Minibinder design against a PX domain-containing protein

The target was a PX domain-containing protein from jawed vertebrates (Gnathostomata), possibly a single domain of it.

Target sequence: MFPEQQKEEFVSVWVRDPRIQKEDFWHSYIDYEICIHTNSMCFTMKTSCVRRRYREFVWLRQRLQSNALLVQLPELPSKNLFFNMNNRQHVDQRRQGLEDFLRKKGLVIIMTLDFH

Starting binder: PEIFAALPKPPGPESIPAYLLYAFLFQPASLEEFKAFYRRLLRAAGGGESVEAILAEEDEDDD

Predicted complex (target, then binder):
């Protein structure tokens, strides 16, 4: 064991398990399971799974952009006026785009900012 | 809650993005709870965004 080569930072993140949820009698939305495994962000190793919906990603990006003026943030999959939550292909395309957003170098930089 | 203790540095304007990402990735919370956390984070860290501007935006972000 070599003390001077102790910790290379990594981030593994997945967006999976889309589910249709009821907001009220007339309105539904999809949320997704966000799973992350990382040694960044002040712990030796941390794993989490939480569920998020598309507009929470939109809100997150807006706040990150407002506070990270020198970092170019990755794009989210666009709002699609014809998005259909019962269309498996639409759902998977958005799921993949959300996963790509979290995996992009711009977000990894933010996750490791305090450790460089 | 204990989010402020999760990072090695105290909150400041430069740490706002890291705290936001940590909360988004590790804390199960509704969008309203995240907005409340963000307002507290801005007050604690001295960020540049106005709380009033944040409240106005939430009415336009409905899909």

All structures were modeled, and the effects on binding are estimates that have not been tested experimentally.

In trial 1, Y22L, L25W, F26S and P28W appeared strongly detrimental to predicted binding. In the binder's first helix, Leu25 had rested against target Ile36, Leu102 and Met111. The pose shifted, and the much larger tryptophan lay against target Arg52, Glu56, Phe57, Trp59 and Leu60, suggesting that it did not fit the leucine's site. Binder Ser26 also lost the phenylalanine's contact with target Ser48.

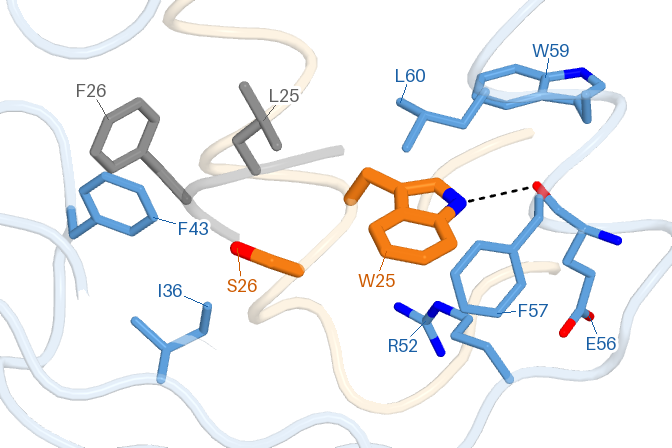
L25W and F26S near target Ile36, Arg52 and Trp59, with the old binder laid onto the new pose, old side chains in gray, new ones in orange and target residues in blue. Only one of the repeated predictions is pictured each time, with dashes for its possible hydrogen bonds; a bond that most other predictions lack is treated as absent in the text.

Trial 2 applied A6F, K9R, P17A and L55E, and binding was predicted to stay about flat. In the binder's opening loop, Phe6 settled against target Phe43. In the first helix, Ala17 kept the proline's contact with target Asn67 but lost Ala68 and Ile110, so gain and loss may have cancelled. Binder positions 9 and 55 stayed off the interface. The starting design remained the current lead.

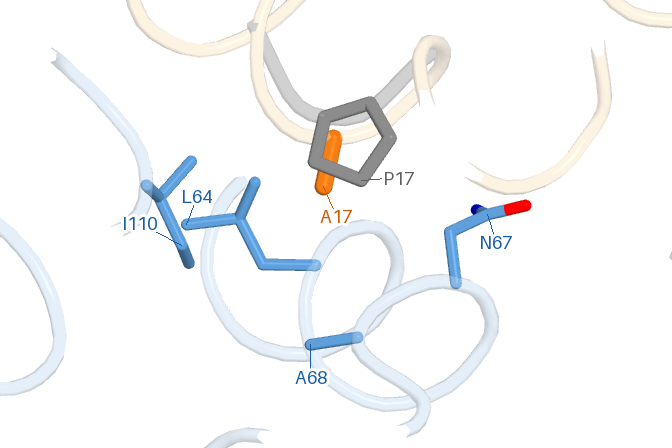
P17A beside target Asn67, Ala68 and Ile110.

Introducing E14R, I16F, A18L and F26L in trial 3 sharply lowered the modeled affinity. Binder Arg14 reached target His116, and Leu18 reached target Met111 and Phe115. However, binder Leu26 left target Ile36 and Ser48 for Phe43, and the backbone hydrogen bonds from binder Ala23 to target Arg52 and from binder Leu25 to target Ser48 disappeared. Loosening this end of the first helix may have outweighed the new contacts.

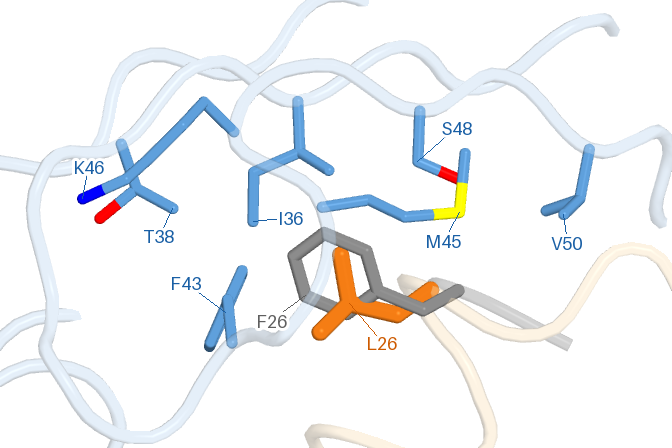
F26L with target Ile36, Phe43 and Ser48.

In trial 4, the predicted affinity of the A18H, F26Y, P28I and K35I variant sank below that of the current lead. Binder His18 hydrogen-bonded to the backbone of target Ile110 and Met111. Binder Tyr26 traded packing on target Ile36 and Ser48 for a hydrogen bond to Thr44, while Ile28, in the following loop, only grazed target Val50. The polar gains perhaps failed to repay the lost packing against the target's strands.

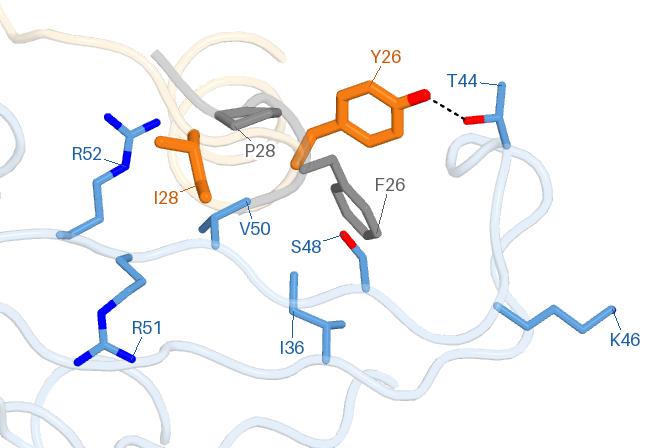
F26Y and P28I near target Ile36, Thr44, Ser48 and Val50.

In trial 5, I16L, F26Y, P28K and Y38F appeared detrimental to modeled binding. This time binder Tyr26 kept target Ile36 and Ser48 and added Phe43 and Met45, though binder Leu25 again lost its backbone bond to target Ser48. In the binder's second helix, Phe38 still lay against target Trp59 and Arg63 but lacked the hydroxyl needed to bond to Asn67. Either loss could have contributed.

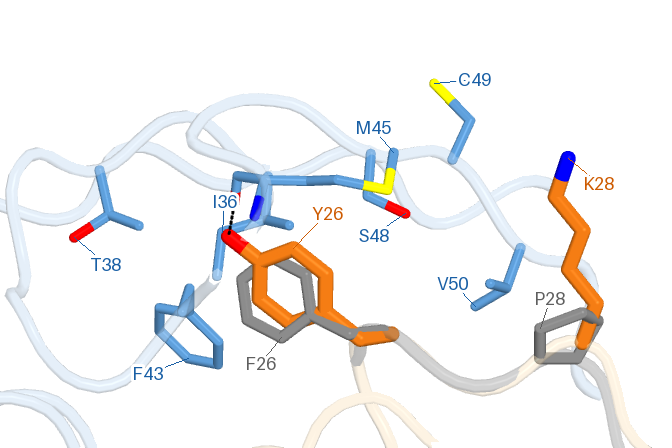
F26Y and P28K with target Ile36, Phe43, Met45 and Val50.

When L7I, L25Q, L42F and E57P were applied in trial 6, predicted binding fell steeply. The binder could not be placed reliably, so its new contacts were unknown. L25Q put a polar amide where leucine had met the hydrophobic target residues Ile36, Leu102 and Met111, and E57P put a proline, which tends to break helices, into the binder's third helix. Both were plausible causes.

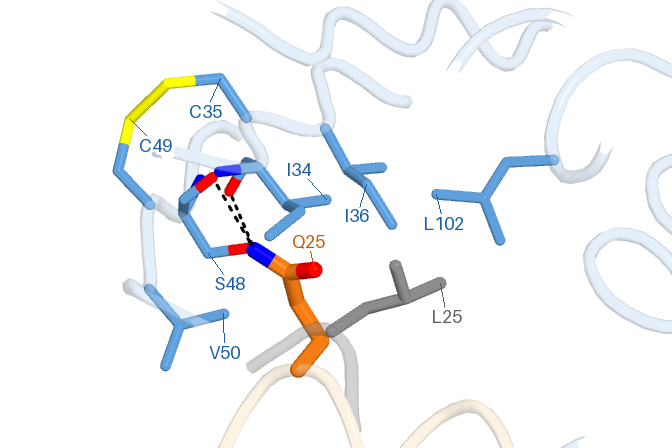
L25Q with target Ile34, Ile36 and Leu102.

Introducing L20Y, F24E, L31K and E49M in trial 7 greatly reduced the computed affinity. No dependable binding arrangement emerged. Binder Phe24 had nestled among target Arg52, Glu56, Phe57 and Leu60, and binder Leu31 against target Arg55, Glu56 and Trp59, so charged replacements probably removed important nonpolar packing. Methionine at binder position 49 also could not form the glutamate's salt bridge to target Arg63.

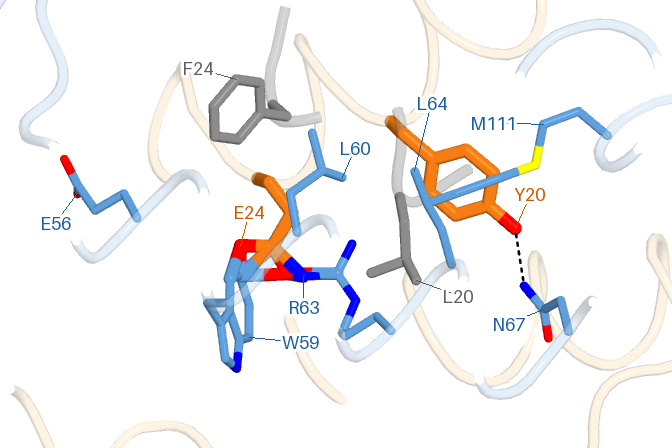
F24E and L20Y with target Glu56, Leu60, Arg63 and Leu64.

In trial 8, the Y19L, Q27E, F34L and D59E variant rose above the current lead in predicted affinity. Binder Leu19 reached target Phe115, giving a nonpolar contact where the tyrosine had no lasting partner. Binder Leu34 preserved packing on target Trp59, binder Glu27 kept its backbone bond to target Arg52, and binder Glu59 brushed target Gln62 and Arg63. No single mutation could be credited, and all four were carried forward.

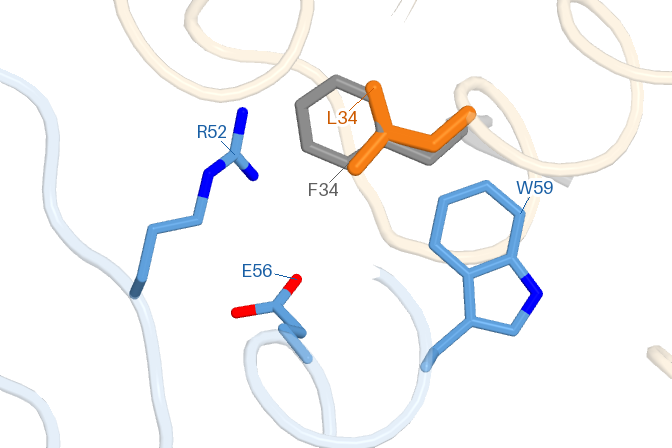
F34L beside target Arg52, Glu56 and Trp59.

In trial 9, F24Q, L25F, E52V and E59N appeared highly detrimental to computed binding. The binder's position became uncertain. Gln24 removed the aromatic ring that had faced target Phe57 and Leu60, while Phe25 may have been too bulky for the leucine's place beside target Ile36 and Leu102. Valine at binder position 52 could not retain the glutamate's hydrogen bond to target Ser66.

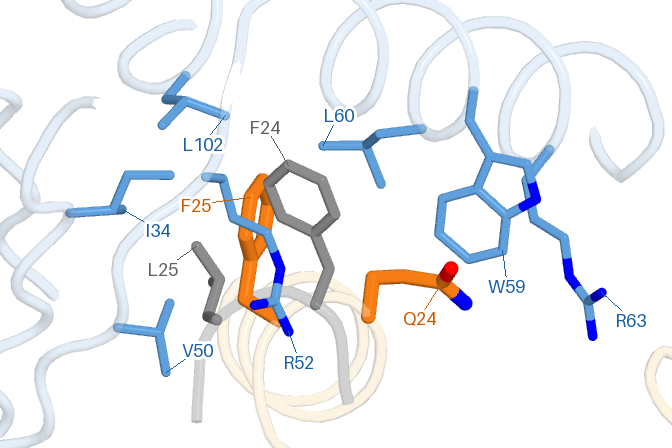
L25F and F24Q with target Ile34, Arg52, Leu60 and Leu102.

With L19V, L20M, F24L and L42A applied in trial 10, binding was expected to go down substantially. There was again no trustworthy placement. Every replacement was nonpolar, so hydrophobicity alone seemed insufficient. Binder Leu24 may have filled the space by target Phe57 and Leu60 less well than a flat ring, although the mutations at 19 and 20 also altered residues touching target Phe115, Trp59 and Arg63.

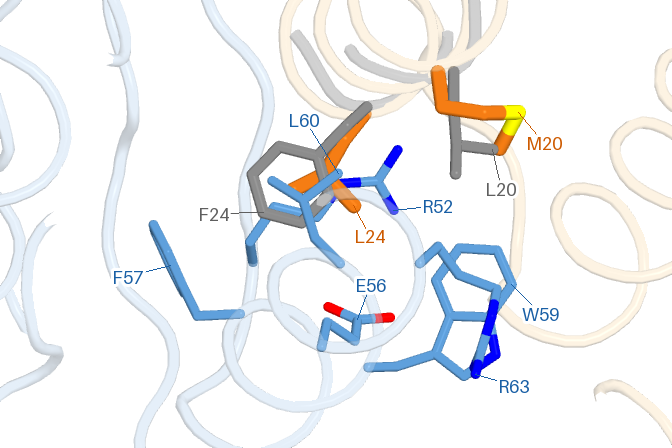
F24L and L20M with target Phe57, Trp59, Leu60 and Arg63.

Introducing A23G, F24Y, E27Q and Y38H in trial 11 lowered the predicted affinity. Binder Tyr24 stayed at the phenylalanine's site and hydrogen-bonded to the backbone of target Glu56 and Phe57, but its packing moved from Phe57 to Trp59. Binder His38 kept the bond to target Asn67 while losing Trp59. The flexible Gly23 may also have weakened the binder's first helix.

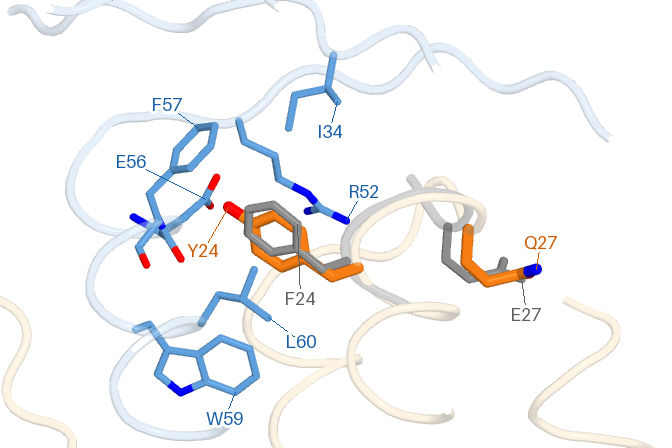
F24Y and E27Q with target Arg52, Glu56, Phe57 and Trp59.

In trial 12, the modeled affinity of the L25A, E27D, D62N and D63K variant sank far below the current lead's. Binder Ala25 touched target Ile36 but no longer reached Leu102, probably leaving a gap. At the binder's acidic tail, Asn62 lost a backbone bond to target Lys79, and Lys63 lost the aspartate's salt bridge to target Arg53 and its contacts with Tyr54 and Arg55.

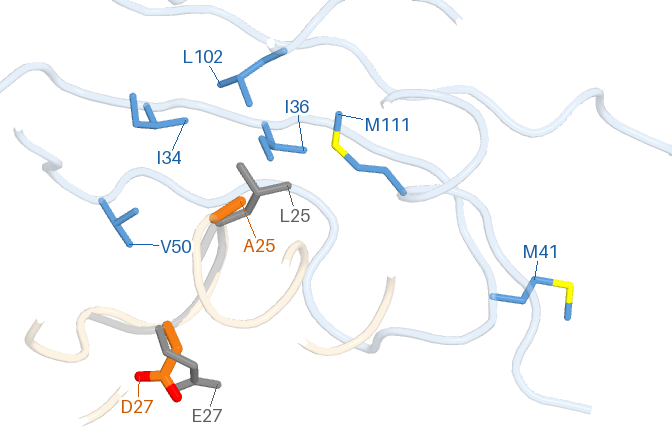
L25A and E27D with target Ile36, Val50 and Leu102.

In trial 13, A23L, L42F, E52F and E59D appeared unfavorable for predicted binding. Binder Leu23 made a backbone bond to target Arg52, but neither new phenylalanine found a firm target contact, and Phe52 gave up the glutamate's hydrogen bond to target Ser66. Binder Leu20 and Leu21 also lost target Trp59 and Met41, respectively. The added bulk seemed to bring no useful packing.

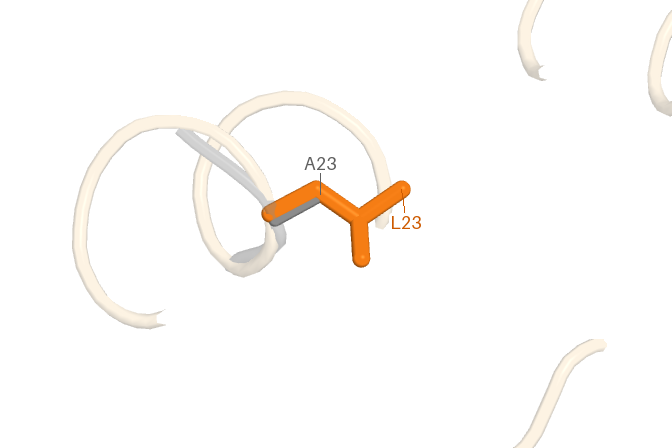
A23L, with no target residue close enough to be drawn.

When P17R, L19M, S50E and D63Q were applied in trial 14, computed binding went down. Binder Arg17 touched target Leu64 in place of the proline's Asn67, Ala68 and Ile110, and binder Met19 lost target Phe115. Binder Gln63 gave up the salt bridge to target Arg53, and binder Tyr38 lost its bond to target Asn67. The losses were too scattered to single out one mutation.

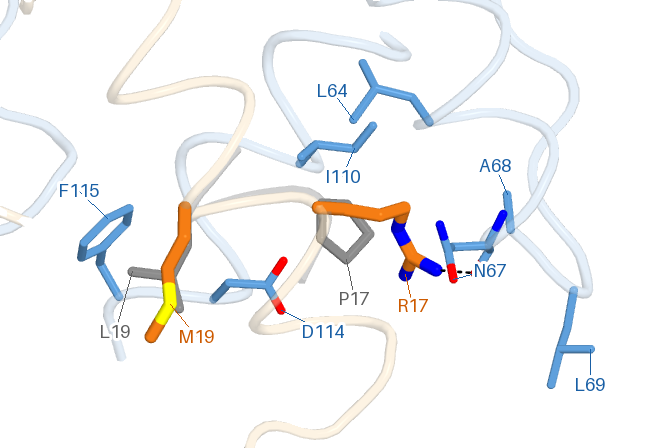
P17R and L19M with target Leu64, Asn67, Ile110 and Phe115.

Introducing P10A, P17R, Y22Q and F26I in trial 15 raised the predicted affinity. Binder Arg17 now lay along target Leu64, Asn67 and Ala68 and hydrogen-bonded to the Asn67 backbone, so its fit seemed to depend on the accompanying mutations. Binder Gln22 exchanged target Met41 and Lys46 for Phe43 and Met111, its amide suiting the available Met111 backbone. Binder Ile26 sat against target Phe43 and Ser48, and Ala10 made no contact. Although binder Leu25 lost its bond to target Ser48, this variant became the current lead.

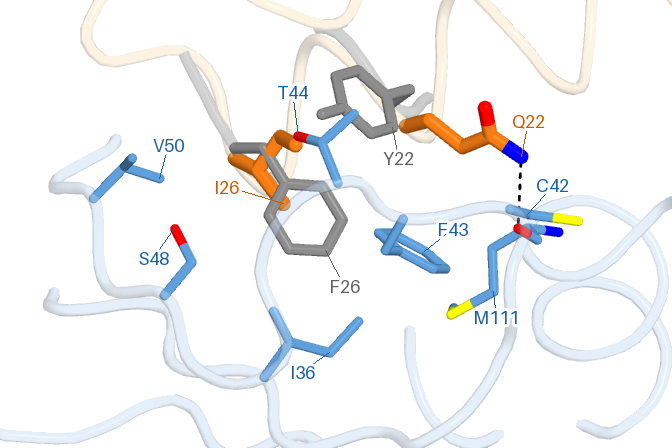
F26I and Y22Q with target Phe43, Ser48 and Met111.

In trial 16, the A18Q, F24Y, I26L and A29Y variant fell below the current lead in expected affinity. Binder Gln18 replaced the alanine's packing on target Ile110 and Leu113 with hydrogen bonds to their backbone. Binder Tyr24 again bonded to the target backbone while losing packing on Phe57, and binder Leu19 slipped off target Phe115. Extra hydrogen bonds apparently did not compensate for poorer nonpolar fit.

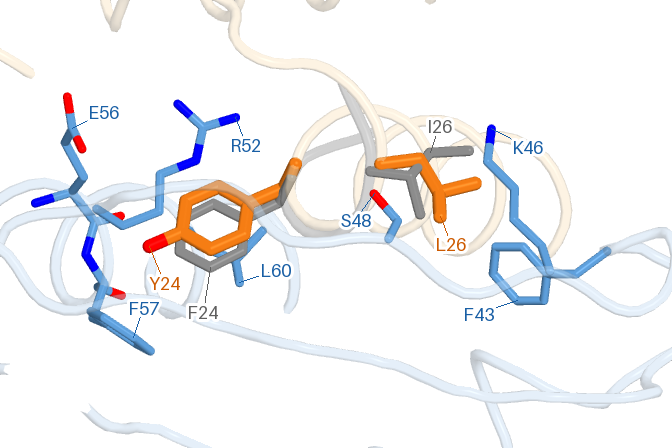
F24Y and I26L with target Phe43, Ser48, Phe57 and Leu60.

In trial 17, S15Q, K35R, G47R and S50E appeared beneficial to modeled binding. The longer Gln15 in the binder's first helix lay against target Phe115, which serine had only grazed. In the third helix, Arg47 reached target Asn67 with a hydrogen bond unavailable to glycine. Binder Arg35 retained packing on target Trp59, and Glu50 stayed off the interface. Extending the interface's edges plausibly helped, and all four mutations were kept.

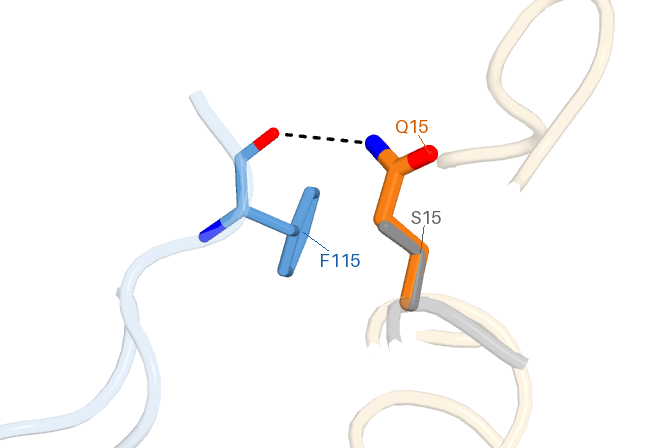
S15Q beside target Phe115.

With P13E, E14Q, E27K and Y38L applied in trial 18, binding was predicted to go down. Binder Leu38 kept target Arg63 but lost the tyrosine's packing on Trp59 and hydrogen bond to Asn67. Binder positions 13, 16 and 17 also lost target Asn67, suggesting that this patch had loosened. Binder Lys27 retained the bond to target Arg52, which ran through its backbone.

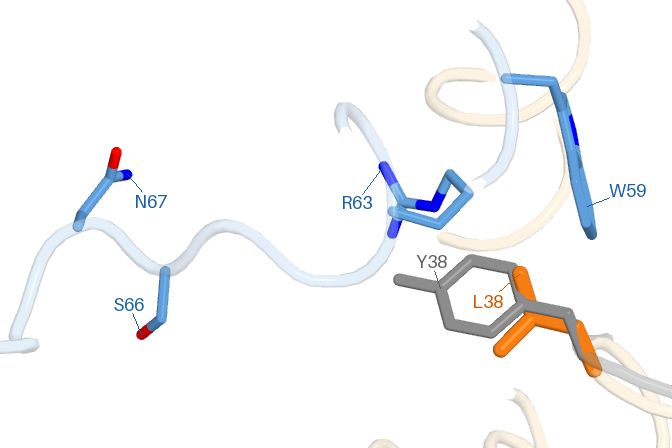
Y38L with target Trp59, Arg63 and Asn67.

Introducing P13S, R40E, E58D and D63Q in trial 19 raised the computed affinity. In the binder's third helix, Asp58 formed a salt bridge with target Arg63 and a hydrogen bond to Trp59, where the longer glutamate had made no stable contact. This may have offset binder Arg35 now lying near the likewise positive target Arg55. Binder Ser13 kept contact with target Asn67, while positions 40 and 63 had no steady partner before or after. All four mutations were carried forward.

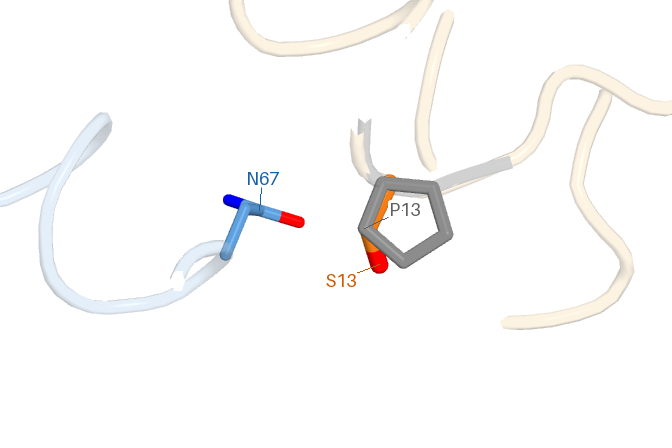
P13S beside target Asn67.

The best design combined the mutations of trials 8, 15, 17 and 19. Its predicted binding was far better than the starting design's, and its interface was modeled with confidence.

Final binder: PEIFAALPKAPGSEQIRALLLQAFLIEPASLEELRAFYRELLRAAGRGEEVEAILAEDEEDDQ

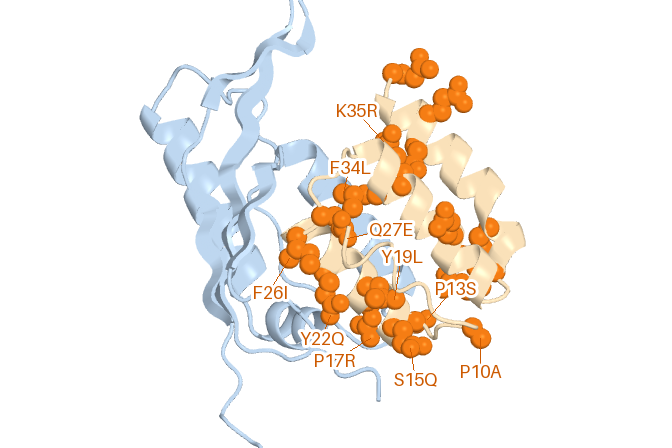
The whole final complex, with the target in pale blue, the binder in pale orange and side chains that differ from the start as orange spheres.

Although mutations were always tried in groups, the predictions favored a hydrophobic face on the binder's first helix. At its center were Phe24, against target Phe57 and Leu60, and Leu25, against target Leu102 and Met111. Leu20 and Leu21 flanked them, with Ala18 and Leu19 by target Phe115 and Ile26 by target Phe43. Binder positions 24, 27 and 29 held target Arg52 through backbone hydrogen bonds. In the second helix, the predictions favored Leu31 and Leu34 against target Trp59, and a tyrosine at 38 to combine ring packing with a hydrogen bond to target Asn67.

Around this core, the favored designs had long polar side chains: binder Gln15 by target Phe115, Gln22 by target Met111, and Arg17 and Arg47 by target Asn67. Acidic binder residues at 57, 58 and 62 complemented target Arg63 and Arg55. The predictions argued against replacing binder Phe24, Leu25 or Tyr38, putting a charge at 31, or trading nonpolar packing at the center for extra hydrogen bonds.